A binder for this site on a hydrogenase maturation protease from the Bacteroidota/Chlorobiota group had to cover aromatic and methionine side chains interspersed with acidic ones. Burying nonpolar surface is generally favorable, but stripping water from a charged group is costly unless a partner compensates.

Target sequence: MMIDQKNTTLVLGLGNDILGDDAIGLLAAREIKNKFPDKVDVVEAAVSGFEIMEILEGYESVLLLDAVVTKLHPPGSILELSKEQFENVVAISPHYMGLPDVFRYAEKMKIPFPKQIRIIAMEIEPPYEIIEGLSEPVQKSLPKFIEKGSSILSELLHNNSTK

Starting binder sequence: MSRKELYKLIREISKIFEKLERGELTWEEVIELVEEILKEAGEVDEEAKDVLEIMVEDYLKYALKNGKITEEELEEWRKLR

The 81-residue minibinder engaged the site through helices 1 and 3 and served as the initial working design. Each candidate carried one replacement in the binder and was compared with the working design of the moment. All structures and outcomes were computed, and none was checked by experiment.

## Met55→Lys

Met55, in binder helix 3, rested against the target's Phe50. Replacing it with lysine was predicted to destabilize the complex severely. No reliable binding mode emerged, perhaps because a charged amine was poorly suited to this nonpolar contact.

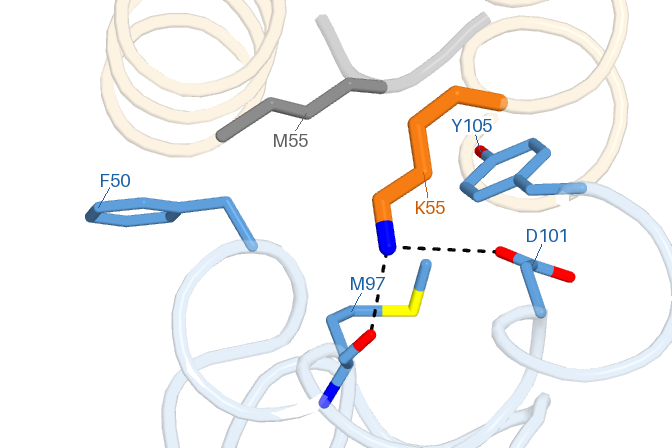
Met55→Lys near the target's Phe50, Met97, Asp101 and Tyr105, with the old side chain gray, the new one orange and target residues blue. The close-ups each come from a single predicted structure, whose polar contacts are dashed; the discussion ignores those that don't recur across predictions.

## Ser14→Arg

Ser14, in helix 1, lay against the target's Glu51. The arginine candidate underperformed in silico and could not be placed with confidence. Although arginine can pair with glutamate, it may have been too large for this spot.

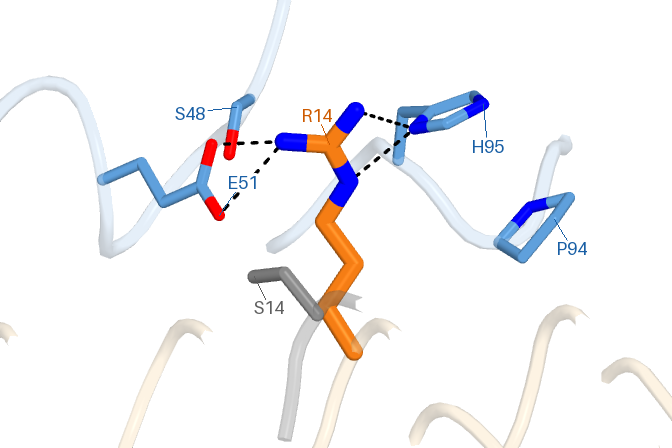
Ser14→Arg with the target's Ser48, Glu51, Pro94 and His95.

## Asp58→Tyr

Asp58, in helix 3, held its negative charge close to that of the target's Asp101. Tyrosine here was predicted to improve binding, and the candidate became the working design. The ring met the target's Phe50, Met97 and Gly98, and the residue hydrogen-bonded to Asp101. Elsewhere, the binder's Ser14 gained a hydrogen bond to target Glu51, and its Val51 reached target Phe50. Exchanging a repulsive charge for nonpolar packing probably explained the gain.

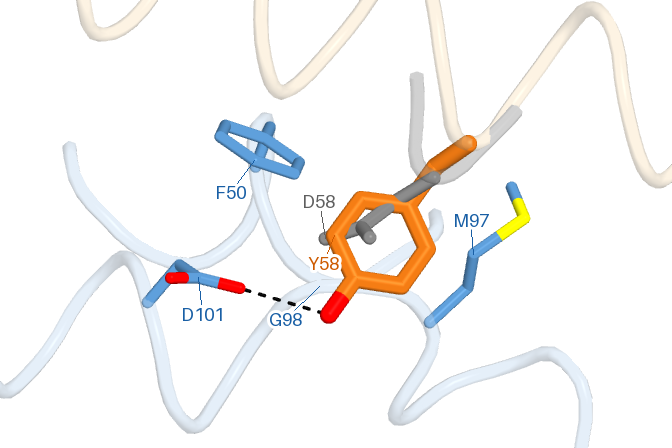
Asp58→Tyr with the target's Phe50, Met97, Gly98 and Asp101.

## Ile10→Val

Ile10 of helix 1 touched the target's Phe50 and Glu51. Shortening it to valine was predicted to impair binding. Valine kept the same partners, so the contacts gave no clear explanation, though the smaller side chain may have fitted less snugly.

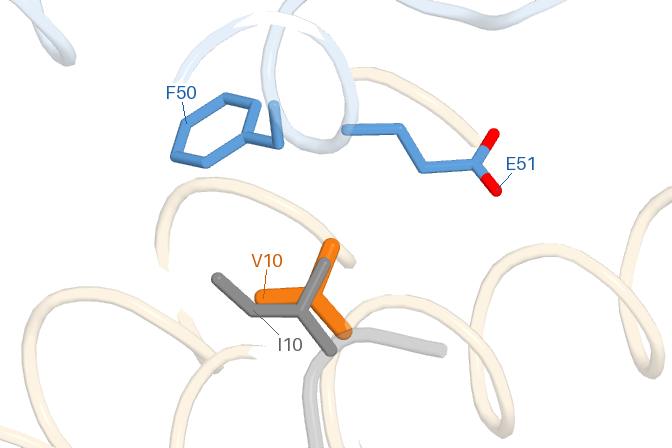
Ile10→Val beside the target's Phe50 and Glu51.

## Arg3→Met

Arg3, near the start of helix 1, lay along the target's Glu57 and Ile111 and formed a salt bridge with the glutamate. With methionine in its place, the candidate underperformed badly in silico. Its position on the target was uncertain, suggesting that this version of the interface relied on the arginine as an anchor.

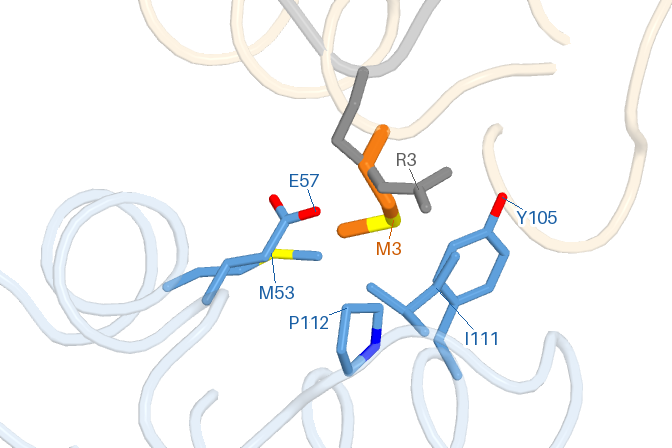
Arg3→Met with the target's Met53, Glu57, Tyr105, Ile111 and Pro112.

## Val51→Phe

The binder's Val51, in helix 3, contacted the target's Phe50 and Tyr105. Phenylalanine was predicted to stabilize the complex greatly and joined Tyr58 in the working design. Its ring retained those partners and extended to the target's Met53 and Val102, apparently filling a hydrophobic pocket that valine had only partly occupied.

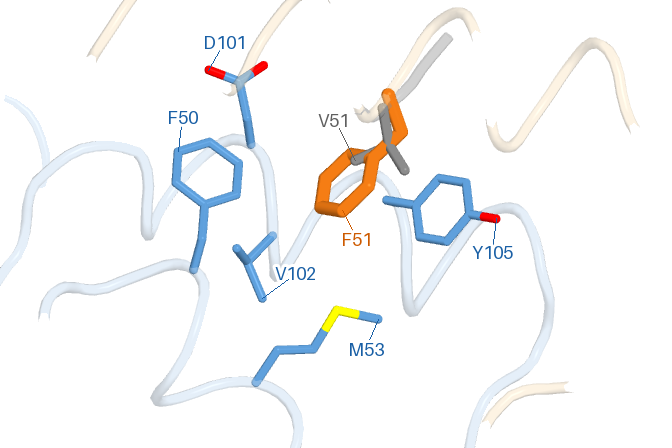
Val51→Phe among the target's Phe50, Met53, Asp101, Val102 and Tyr105.

## Lys8→Ser

Lys8, in helix 1, had no persistent contact with the target. Serine left predicted binding essentially unchanged and was not adopted. It also stayed clear of the target, which probably accounted for the tolerance, although the binder's Tyr58 now leaned on target Asp101.

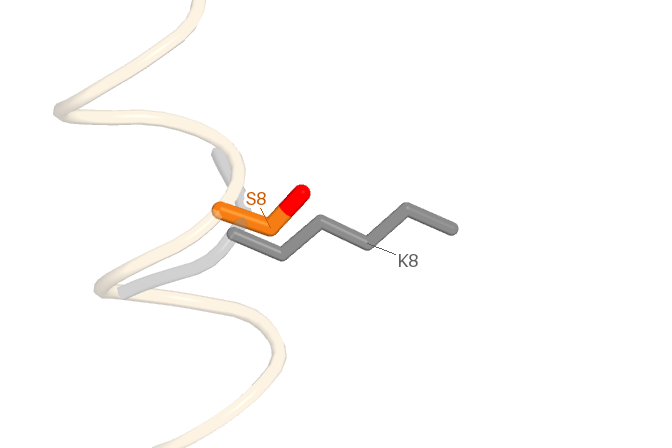
Lys8→Ser, with no target residue near enough to be drawn.

## Lys4→Glu

Lys4, also in helix 1, likewise lacked a regular partner on the target. The glutamate candidate matched the working design in silico without displacing it. The new side chain found no partner either, so the charge reversal presumably lay too far from the target to matter.

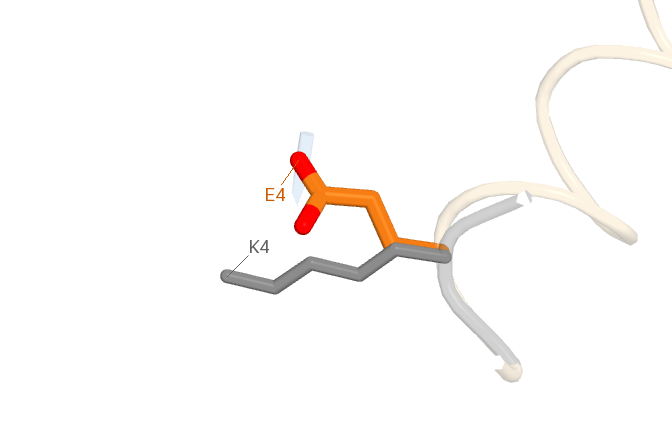
Lys4→Glu, with no target residue within drawing range.

## Arg3→Met alongside Phe51

Arg3 still touched the target's Ile111 and paired with its Glu57 when methionine was tried again, now in a binder containing Phe51. This time predicted binding hardly changed, and arginine was retained. Methionine kept only the Ile111 contact. Since Phe51 alone distinguished this candidate from the earlier one, the better-filled pocket had probably made the salt bridge dispensable.

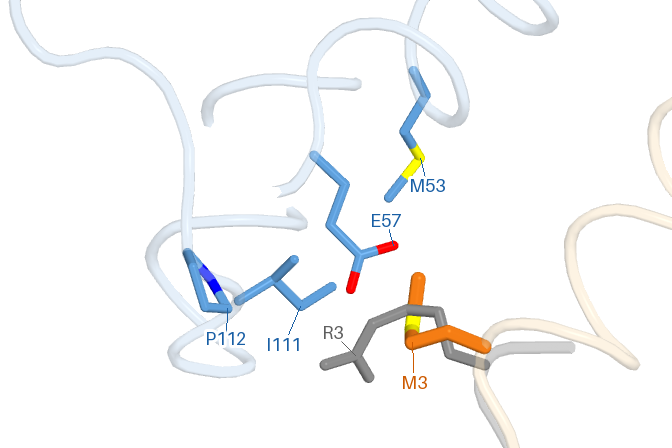
Arg3→Met with the target's Met53, Glu57, Ile111 and Pro112.

## Tyr7→Arg

Tyr7, in helix 1, spanned the target's Met53, Glu54 and Glu57, hydrogen-bonding to the last. Arginine was predicted to impair binding sharply. It touched only Glu54, and added packing between the binder's Glu47 and target Lys108 did not compensate. Despite the nearby acids, a positive charge appeared to be a poor substitute for a broad ring with a hydroxyl.

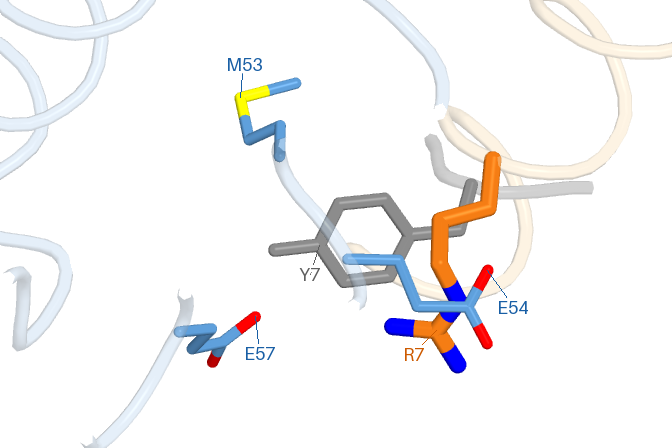
Tyr7→Arg beside the target's Met53, Glu54 and Glu57.

## Phe51→Ala

The binder's Phe51 sat among the target's Phe50, Met53, Val102 and Tyr105. Cutting it back to alanine was predicted to destabilize the complex markedly. Alanine reached only Tyr105, and the binder shifted. Its Tyr58 gained packing on target Asp101, but its Glu47 lost a salt bridge to target Lys108 and its Tyr59 a hydrogen bond to target Ser48. The ring thus seemed to hold the wider interface in register.

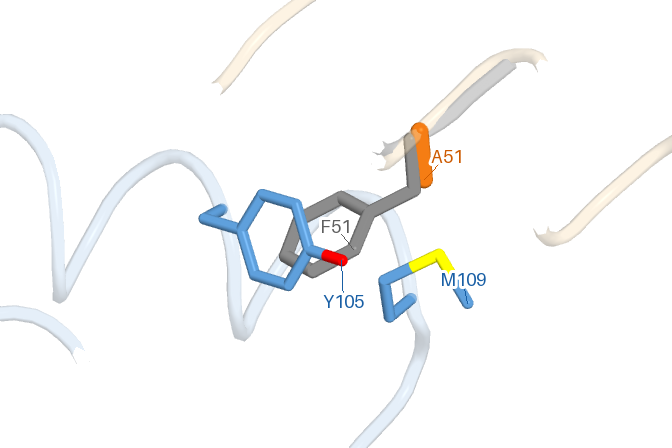
Phe51→Ala with the target's Tyr105 and Met109, the previous binder superimposed on the new pose.

## Tyr58→Leu

Tyr58 covered the target's Phe50, Met97 and Gly98 and hydrogen-bonded to its Asp101. The leucine candidate performed comparably in silico, and tyrosine stayed. Leucine preserved the Phe50 and Met97 contacts without the hydrogen bond, while the binder's Phe51 came against target Asp101. At least with Phe51 present, uncharged bulk seemed to matter more here than the hydroxyl.

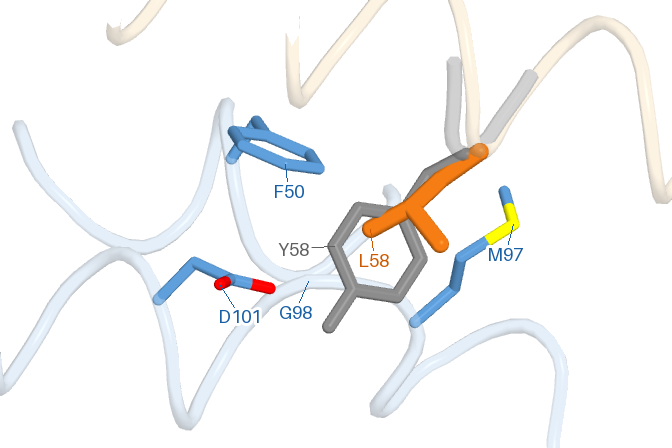
Tyr58→Leu with the target's Phe50, Met97, Gly98 and Asp101.

## Glu47→Asp

Glu47, in helix 3, formed a salt bridge with the target's Lys108 and touched its Met109. Aspartate made no appreciable difference to predicted binding and was set aside. Both interactions survived, possibly because the flexible lysine could accommodate a shorter partner.

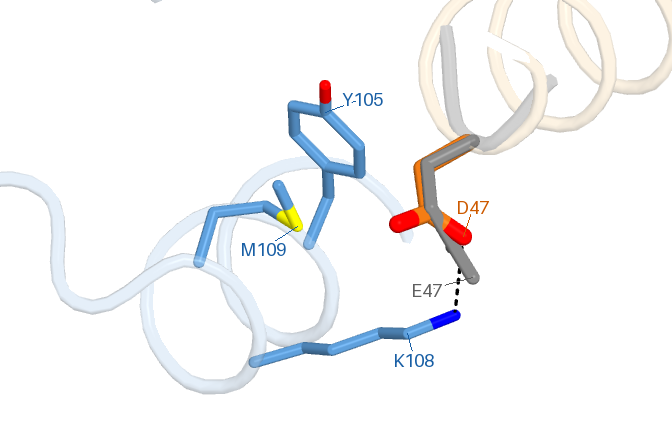
Glu47→Asp near the target's Tyr105, Lys108 and Met109.

## Ala48→Val

Ala48, in helix 3, only grazed the target's Tyr105. Valine was predicted neither to stabilize nor to destabilize the complex and was not kept. Its contact remained marginal, so the extra bulk probably buried little. The binder's Tyr58 gained packing on target Asp101, while its Leu6 lost contact with target Tyr105.

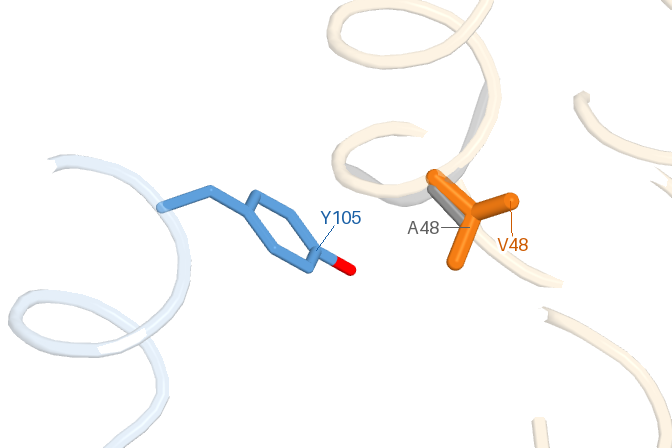
Ala48→Val beside the target's Tyr105.

## Glu47→Met

Glu47, the binder's contact with the target's Lys108 and Met109, was next replaced by methionine. The candidate drew level in silico, leaving the working design unchanged. Methionine lay against both residues without a salt bridge, suggesting that the ion pair contributed little or that nonpolar contact made up for it.

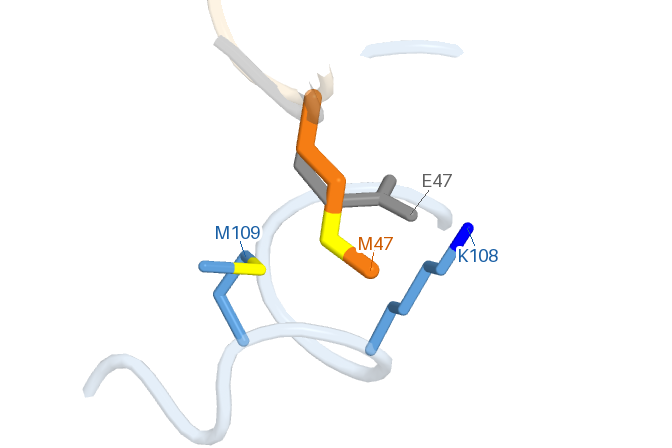
Glu47→Met with the target's Lys108 and Met109.

## Ile54→Phe

The binder's Ile54, in helix 3, abutted the target's Asp101. Phenylalanine at this position was predicted to impair binding. The ring kept that contact and reached target Phe50, but the binder's Tyr59 lost its packing on target Met97. The added bulk may have crowded an already occupied region.

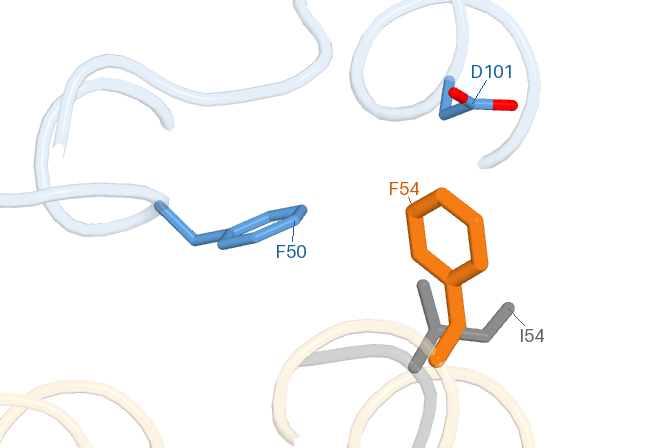
Ile54→Phe beside the target's Phe50 and Asp101.

## What the target favored

The best design overall carried Asp58→Tyr + Val51→Phe. It far outperformed the starting binder in silico, and its interface was predicted with confidence.

Final binder sequence: MSRKELYKLIREISKIFEKLERGELTWEEVIELVEEILKEAGEVDEEAKDFLEIMVEYYLKYALKNGKITEEELEEWRKLR

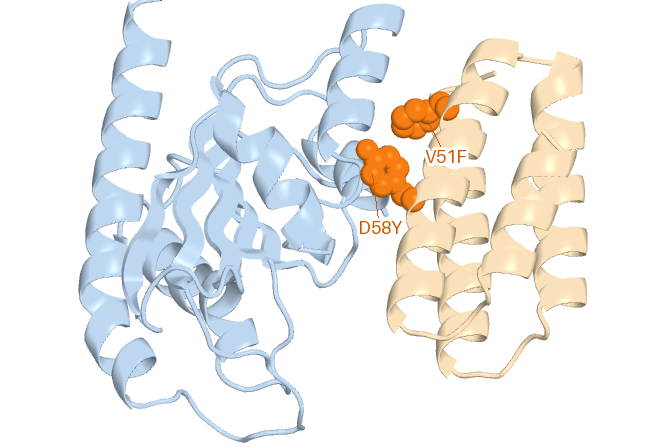
The whole final complex, with the target pale blue, the binder pale orange and the side chains from Asp58→Tyr + Val51→Phe as orange spheres.

The predictions favored a well-fitted hydrophobic core around the target's Phe50. Binder position 51 did best with a large aromatic side chain reaching the target's Met53, Val102 and Tyr105, while position 58 suited an uncharged, bulky one, either tyrosine or leucine. Around these, the models preferred methionine at 55, isoleucine at 10 and 54, and the small serine at 14. Tyrosine at 7 supplied both packing and a hydrogen bond to the target's Glu57.

The periphery was more permissive. Binder positions 4, 8, 47 and 48 tolerated the replacements tried, and Arg3 could be spared once Phe51 was present. The predictions argued against an acid facing the target's Asp101, lysine at binder position 55, arginine at 7 or 14, smaller side chains at 10 or 51, and a phenyl ring at 54.